# Binder replacements at a histidine loop and its neighbouring strands in a DUF1934 protein

A histidine sat on a loop at the edge of the binding site, beside strands bearing aromatic, aliphatic and charged side chains. The target was a DUF1934 domain-containing protein from Brevibacillus, and the starting design was a 64-residue minibinder. All structures and outcomes here were predicted by a model, and none was measured.

Target sequence: MQNVTIQLVITHTADRQTERTELRYPGRAANRENGWYFSYTEQVEGIGEVGTILKIALSEVTLLRQGKLQMKQVFAKGKSSECHYVSPHGRFRMETYTRMLRIEREEERPAAIRTQYQLWLDGQYLGEYELDVRIDWE

Starting binder sequence: DDFERFLYRLSVYRFFSRLGKRLYKRFGIELSLSFDEDSDKFSVYVNGVKFTLVQFFRLIFYFQ

Computed backbone of the complex, before any changes:
């Protein structure tokens, strides 16, 4: 298992407005049969620590949050995924549609991801999202 | 496009109506929604404090 730095940029556009969030976490990386796994701990205001796993497979990325926030998003170009999102404010049916997924690799290791997707919560369209991840290998 | 925007606005009102009832019943949180025709944007009021729709989704659902 190997130390990395994980940088995330999330861009959300809805209601003709855009919000951009930049995050940076120390993490751990492990290679497995079905892809690379990255683990890090999010610090979420009002919640505290949320354990997060980012799985990068050949043509698919999974983002899993565990703890007081529970969700599993699967990104795969042209595919929909569905999960139950659990938060302190309730449980919601979350749907993700992936418009685009690009995974960049250096020396057969993931270096960056860009995915553009749409999100629904209990059938309500929440807008257009872009997730940019950069992995700094140590 | 205009019809799709109308349907979108209707869906937002419906969602906030259901969410508002839940938040009030469980937590005593007062949620209201207004729409400005000139800017074509929503404003969300949480106990009287004004947010944009995007800010509200980030705040309440912790999407980061």
């Amino acid at each position: 298992m190997q130390n990395v730095t994980i940088q995330l940029v999330i861009t959300h556009t809805a209601d003709r407005q855009t919000e951009r969030t930049e995050l940076r976490y120390p993490g751990r990386a492990a290679n497995r049969e079905n892809g690379w796994y990255f683990s890090y701990t999010e610090q979420v205001e009002g919640i505290g620590e949320v354990g997060t796993i980012l799985k990068i497979a050949l043509s698919e990325v999974t983002l899993l949050r565990q703890g007081k926030l529970q969700m599993k998003q699967v990104f795969a170009k042209g595919k929909s995924s569905e999960c139950h999102y659990v938060s302190p404010h309730g449980r919601f049916r979350m749907e993700t549609y992936t418009r685009m997924l690009r995974i960049e690799r250096e020396e057969e290791r993931p270096a960056a991801i860009r995915t553009q997707y749409q999100l629904w919560l209990d059938g309500q369209y929440l807008g257009e999202y872009e997730l940019d991840v950069r992995i700094d290998w140590e | 496009d205009d019809f799709e925007r109308f349907l979108y606005r209707l869906s937002v009102y419906r969602f906030f109506s259901r969410l508002g009832k839940r938040l009030y019943k469980r937590f005593g949180i007062e949620l209201s929604l207004s729409f400005d025709e000139d800017s074509d944007k929503f404003s969300v009021y949480v106990n009287g404090v004004k947010f944009t729709l995007v800010q509200f989704f980030r705040l309440i659902f912790y999407f980061q």

Each trial altered the best design so far. Replaced residues always belong to the binder, and the partners they touched belong to the target.

## Trial 1: D40→M, F42→Y, Q64→K

On binder strand 2, D40 formed a salt bridge with target R16, and F42 lay against D15 with a backbone hydrogen bond. Terminal Q64 grazed I10, L23 and R65. Relative to the starting design, the variant was predicted to bind worse.

Y42 kept the old contacts and K64 settled against I10 and L23, but neutral M40 lost the salt bridge. Binder Y8 also left target Y125. Either loss may have contributed.

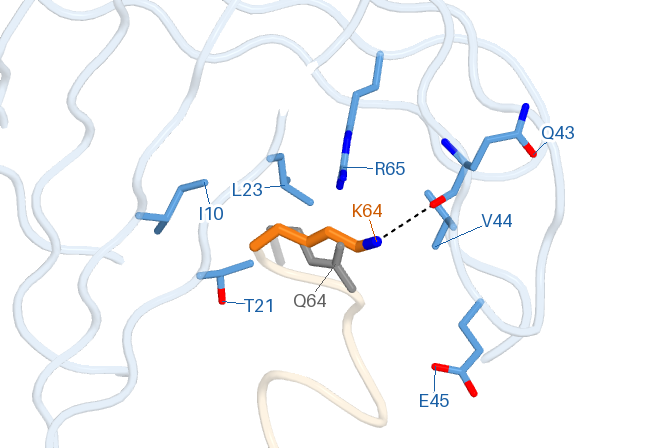
Q64→K near target I10, L23 and R65, with the old side chain gray, the new one orange and target residues blue. Here and below, any dashes link polar atoms that lie close in one sampled model; the description keeps to bonds found in a majority of the models.

## Trial 2: V12→I, L23→Q, I60→L

In helix 1, V12 brushed target Q124 and L23 rested on H89. I60, in helix 2, also touched H89 and made a backbone hydrogen bond to it. Were the binder to take on these replacements, the predicted result would be a loss of binding.

I12 changed little. L60 reached F92 and L121 but lost the hydrogen bond, while polar Q23 only skimmed H89. Binder Y24 gained contact with H89 as F27 lost it, and Y8 left target Y125. The rearrangement around the histidine may have been a poor exchange.

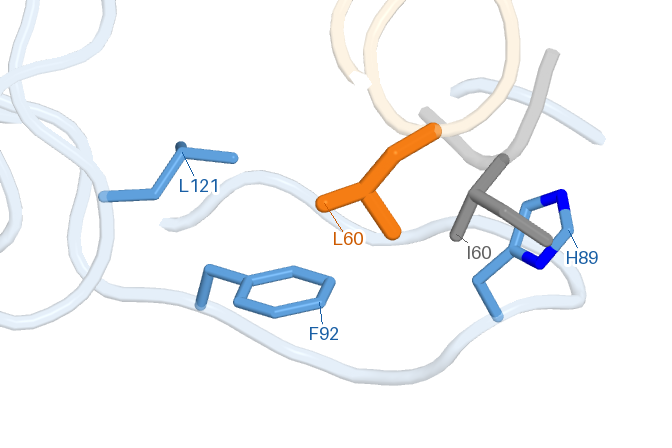
I60→L beside target H89, F92 and L121.

## Trial 3: Y8→T, L53→H

Y8 in helix 1 lay against target Y125, and L53 in helix 2 against D15. This pair was flagged as giving far looser predicted binding than the best design so far.

The model could not place the variant reliably. Threonine may have been too short to replace the aromatic contact, or histidine may have disturbed the binder's own packing.

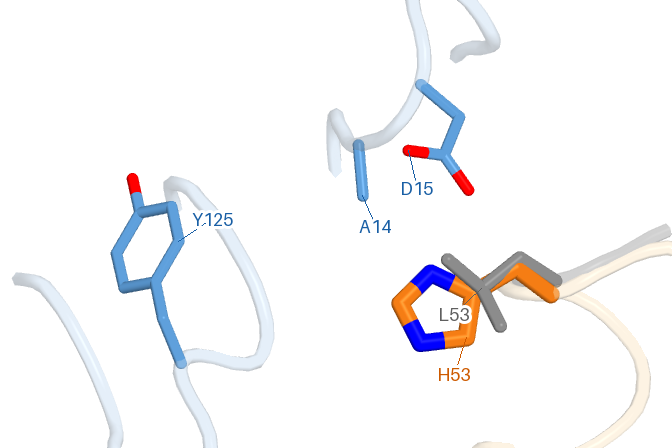
L53→H near target A14, D15 and Y125.

## Trial 4: S11→N, R22→K, F61→Q

In helix 1, S11 grazed target Q124 and R22 formed a salt bridge with D122. F61, in the terminal loop, touched F92 and L121 and made a backbone hydrogen bond to Y85. The takeaway was that predicted binding deteriorated sharply.

No dependable arrangement emerged. Lysine preserved the charge, so putting a polar glutamine against the hydrophobic patch seemed the likelier problem, though it was not tested alone.

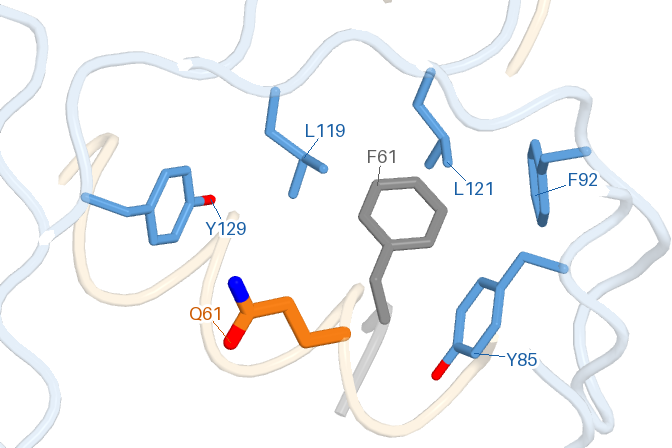
F61→Q near target Y85, F92 and L121, with the variant laid onto the earlier design's pose.

## Trial 5: V54→L, R58→K

In helix 2, V54 touched target H12, A14, Q17 and E19, while R58 paired with E19 and hydrogen-bonded to T21. Following these replacements, the complex showed improved predicted binding.

L54 kept the valine's partners and added T18. K58 retained the bond to T21 but lost the salt bridge, and binder Y62 gained a hydrogen bond to target H89. Leucine's longer reach and greater liking for helices may have helped. Both replacements were carried forward.

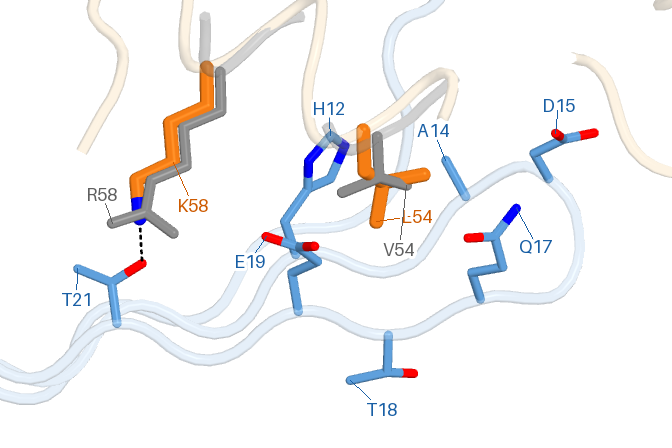
V54→L and R58→K beside target H12, A14, Q17, T18, E19 and T21.

## Trial 6: V12→L, K25→R, I60→F

V12 brushed target Q124, K25 in helix 1 had no lasting partner, and I60 lay against H89. Relative to the best design so far, the variant was predicted to bind better.

The replaced positions kept much the same contacts, although F60 now offered H89 an aromatic ring. Elsewhere, binder R9 paired with target D15, and Y8 and R22 hydrogen-bonded to the backbones of target Y125 and R91. These gains may have outweighed the loss of binder D40's salt bridge and L23's contact with H89. All three replacements were kept.

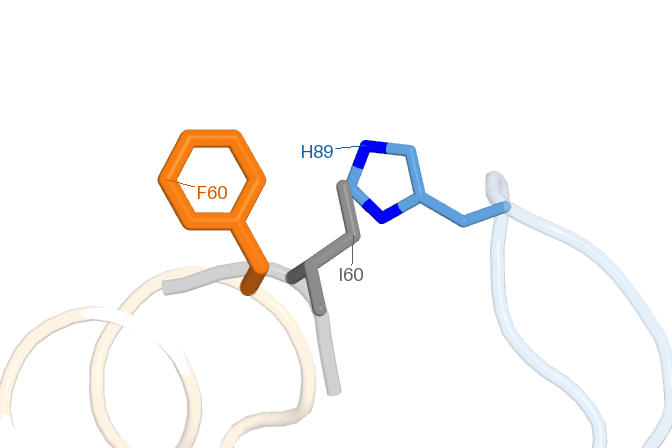
I60→F beside target H89.

## Trial 7: F15→V, F63→L

F15 in helix 1 touched target L121 and Q124. F63, in the terminal loop, sat among Y85, M94, L119, L121 and L126. Taking on these replacements was predicted to bring a large loss of binding.

V15 reached only Q124, L63 kept only Y85 and L119, and binder Y8 lost its hydrogen bond to target Y125. Both positions gave up L121, so shrinking the two rings together may have left that patch poorly covered.

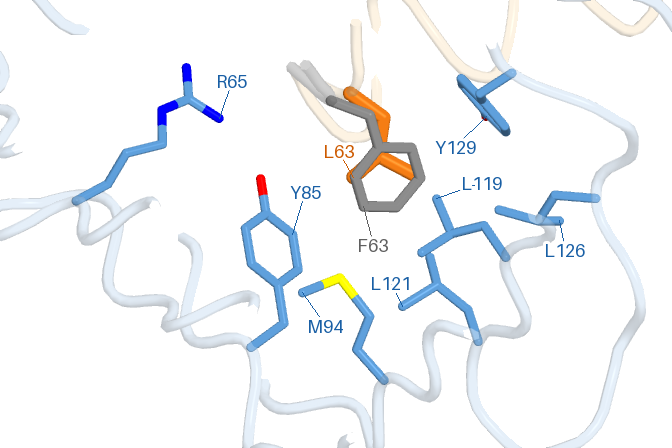
F63→L among target Y85, M94, L119, L121 and L126.

## Trial 8: R22→G, L23→M, F57→N

R22 engaged target D122, F92 and the backbone of R91, and L23 skimmed H89. F57 in helix 2 rested on H12 and L126. This set was flagged as much looser in modelled binding than the best design so far.

The variant's placement was uncertain. Glycine removed the salt-bridging side chain and could have destabilized the helix, while asparagine replaced a broad hydrophobic surface. Either might have accounted for the drop.

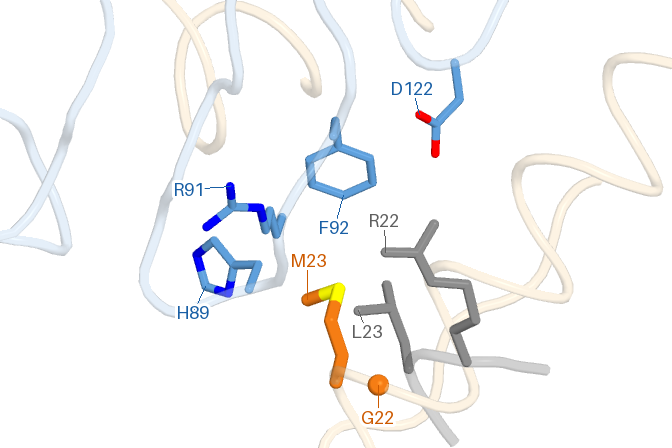
R22→G and L23→M near target H89, R91, F92 and D122.

## Trial 9: L19→A, F27→H, F63→E

In helix 1, L19 touched target F92 and F27 touched H89, while F63 occupied the patch around L119. Here, predicted binding deteriorated greatly.

The model found no trustworthy fit. Burying glutamate among hydrophobic residues could have been costly, as could thinning the cover over F92 and H89.

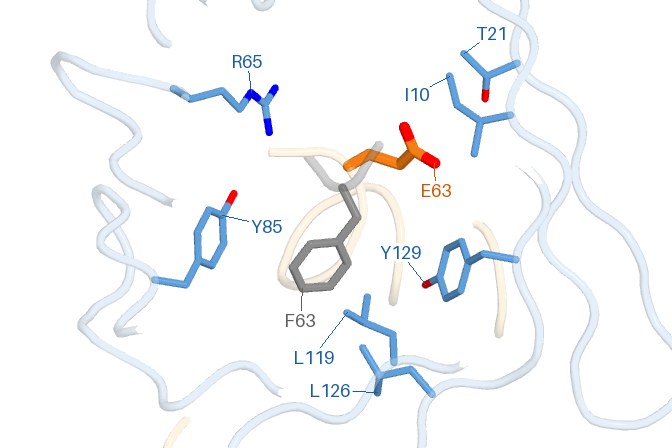
F63→E near target R65, Y85, L119 and L126, with the variant laid onto the earlier design's pose.

## Trial 10: R22→V, F27→T, Y62→E

R22 paired with target D122 and F27 lay on H89. Y62, in the terminal loop, touched V44, I47 and L69 and made a backbone hydrogen bond to R65. Following these replacements, modelled binding was severely impaired.

No reliable complex was obtained. Valine could not form the salt bridge, threonine offered H89 little surface, and glutamate seemed ill suited to Y62's aliphatic neighbours. Their effects could not be separated.

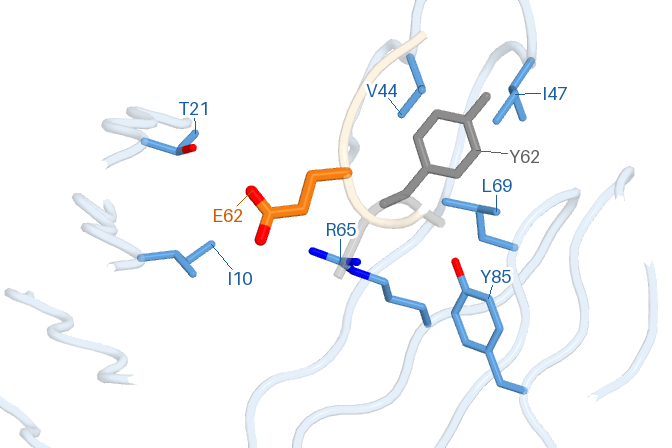
Y62→E near target V44, I47, R65 and L69.

## Trial 11: Q55→R, F63→N

Q55 in helix 2 grazed target E19, and F63 contacted Y85, M94, L119, L121 and L126. Relative to the best design so far, the variant was expected to bind about the same, and it was not kept.

R55 formed a salt bridge with E19. N63 retained L119 and hydrogen-bonded to Y129. These polar contacts may have offset the lost ring. Position 63 thus appeared not to need phenylalanine, which cast more suspicion on F15→V in trial 7.

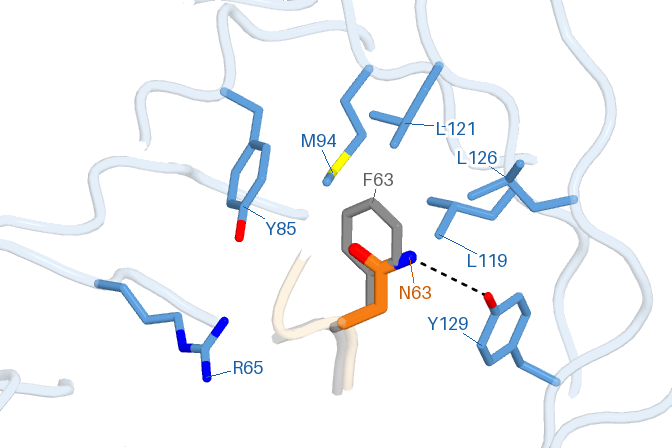
F63→N near target Y85, L119 and Y129.

## Trial 12: R9→L, L12→F, Q64→H

In helix 1, R9 paired with target D15 and L12 brushed Q124. Q64 hydrogen-bonded to target Y40, E42 and Y117. Were the binder to adopt these replacements, the expected result would be weaker binding.

F12 pressed closer to Q124, and H64 added contacts with target I10, L63 and R65. However, L9 lost the salt bridge and binder Y8 moved from target Y125 to D15. Losing those helix 1 anchors may have outweighed the gains.

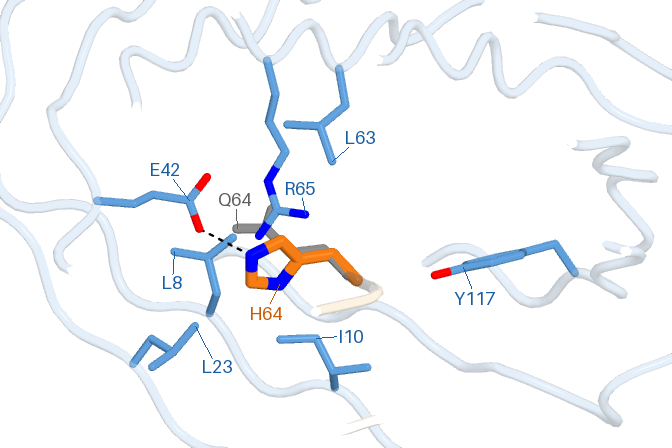
Q64→H among target I10, E42, L63, R65 and Y117.

## Trial 13: D40→E, Q55→R

D40 by now had no persistent partner, and Q55 only grazed target E19. This pair was flagged as probably indistinguishable in predicted binding from the best design so far, and was left behind.

E40 formed a salt bridge with R16, and R55 with E19. Such pairs may have added little because water competes for exposed charges.

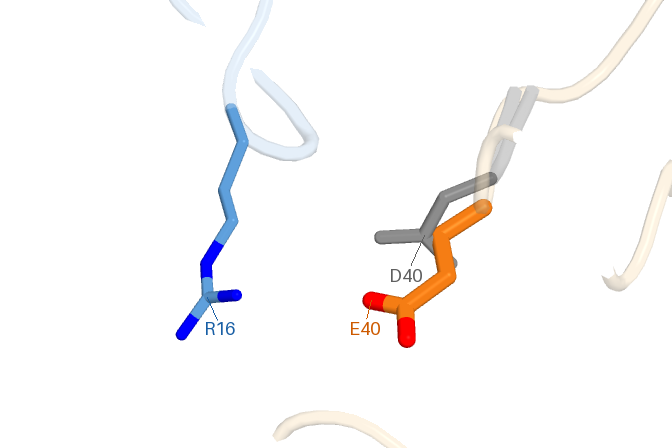
D40→E beside target R16.

## Trial 14: L54→A, F61→Y, Y62→S

L54 spanned target H12, A14 and Q17 to E19. F61 touched Y85, F92 and L121, and Y62 lay against V44, I47 and L69. The takeaway was a steep fall in predicted binding.

The binder shifted, all three new residues made only glancing contacts, and binder Y8 and R9 lost their partners. Alanine and serine probably left gaps, and the added hydroxyl at 61 may have fitted the hydrophobic patch poorly.

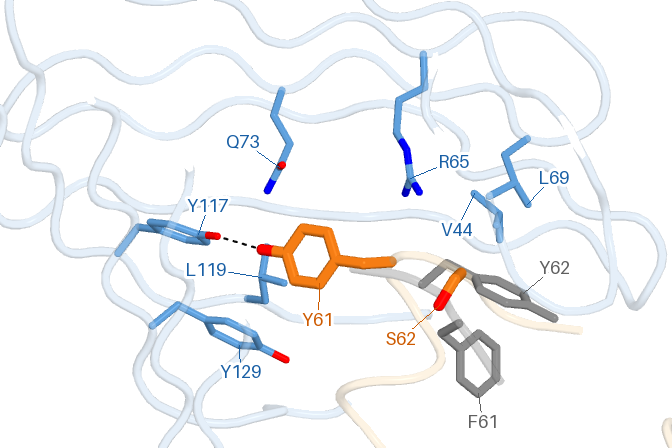
Y62→S and F61→Y near target V44, R65, L69 and L119.

## Trial 15: F42→L, Q55→R, F63→N

F42 lay against target D15, Q55 grazed E19, and F63 sat in the patch around L119. Following these replacements, the complex showed improved predicted binding, and all three were carried forward.

L42 only skimmed D15 and Q17, R55 paired with E45, and N63 made light contacts. Binder R5, Y8 and R9 all closed onto D15. This variant differed from trial 11 only by F42→L, so that replacement made the difference in this background, perhaps by giving helix 1 room to approach D15.

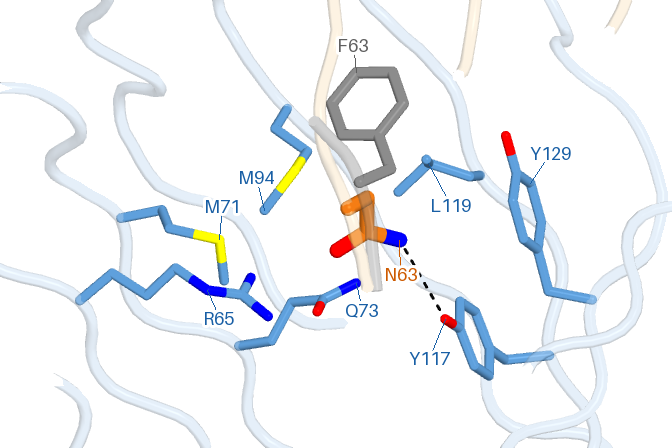
F63→N near target R65, Y117, L119 and Y129.

## Trial 16: L42→H, Y62→W, N63→D

L42 skimmed target D15 and Q17, and N63 lightly touched the area around L119. Y62 hydrogen-bonded to target E42 and lay against V44, R65 and L69. Relative to the best design so far, the variant was predicted to bind far worse.

The binder moved, leaving H42 and D63 without stable partners and W62 just brushing H89. Binder D2 lost target R16, and R5 lost D15. Tryptophan may have been too bulky, or the new negative charge unwelcome.

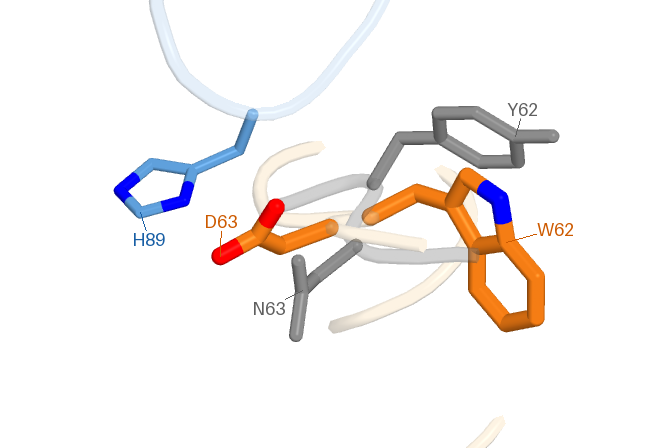
Y62→W and N63→D near target H89, with the old binder laid onto the new pose.

## Trial 17: S11→T, L12→T, Y62→F

S11 hydrogen-bonded to target Q124 and L12 rested against it, while Y62 hydrogen-bonded to target E42. Taking on these replacements was predicted to cost binding.

Both threonines hydrogen-bonded to Q124. F62 kept V44 and L69 and reached I47, P88 and H89, but lost E42. The missing hydroxyl may have mattered, as may threonine's poor fit to helices.

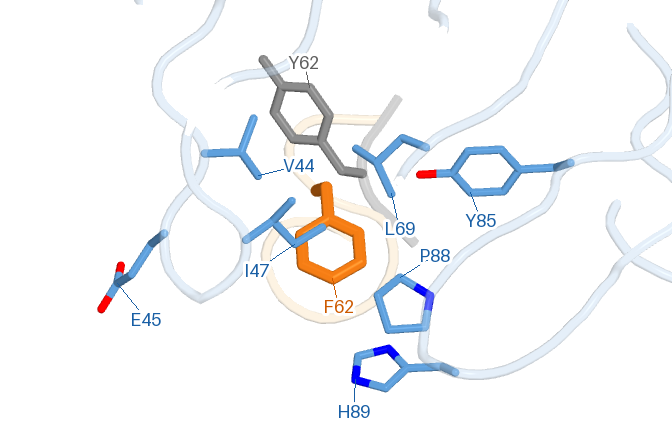
Y62→F among target V44, I47, L69, P88 and H89.

## The final design

The best design overall came from trial 15 and carried V12→L, K25→R, F42→L, V54→L, Q55→R, R58→K, I60→F and F63→N. It was predicted to bind far better than the start, with a confidently modelled interface.

Final binder sequence: DDFERFLYRLSLYRFFSRLGKRLYRRFGIELSLSFDEDSDKLSVYVNGVKFTLLRFFKLFFYNQ

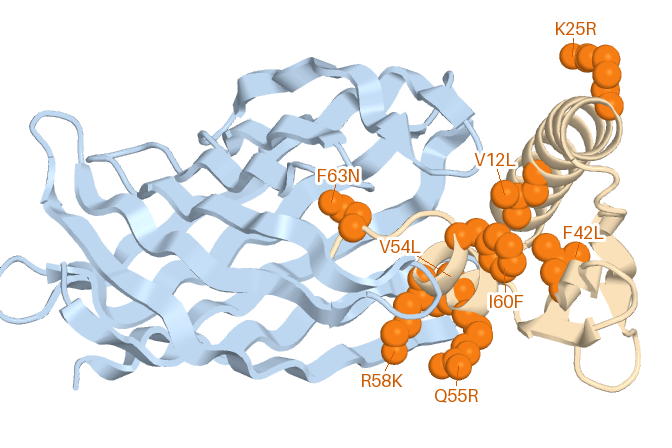
The final complex, with the target pale blue, the binder pale orange and side chains that differ from the start shown as orange spheres.

## What the predictions favored

Because replacements came in groups, most preferences were inferred. The predictions favored hydrophobic cover across the site: binder F27 and F60 on target H89, L19 on F92, F61 on F92 and L121, and F57 on H12 and L126. Leucine suited position 54, along the target stretch from H12 to E19. Tyrosine suited position 62, with its ring against V44 and L69 and its hydroxyl available to E42.

In helix 1, the predictions favored Y8 against target Y125, F15 near Q124, R22 paired with D122, and R5 and R9 around D15. Leucine was preferred to phenylalanine at nearby binder position 42. Position 63 tolerated a neutral asparagine when accompanied by R55.

The predictions argued against shrinking the hydrophobic anchors, giving up R22, replacing Y62, or placing acidic residues at 62 or 63. Extra salt bridges from positions 40 and 55 brought no predicted gain on their own.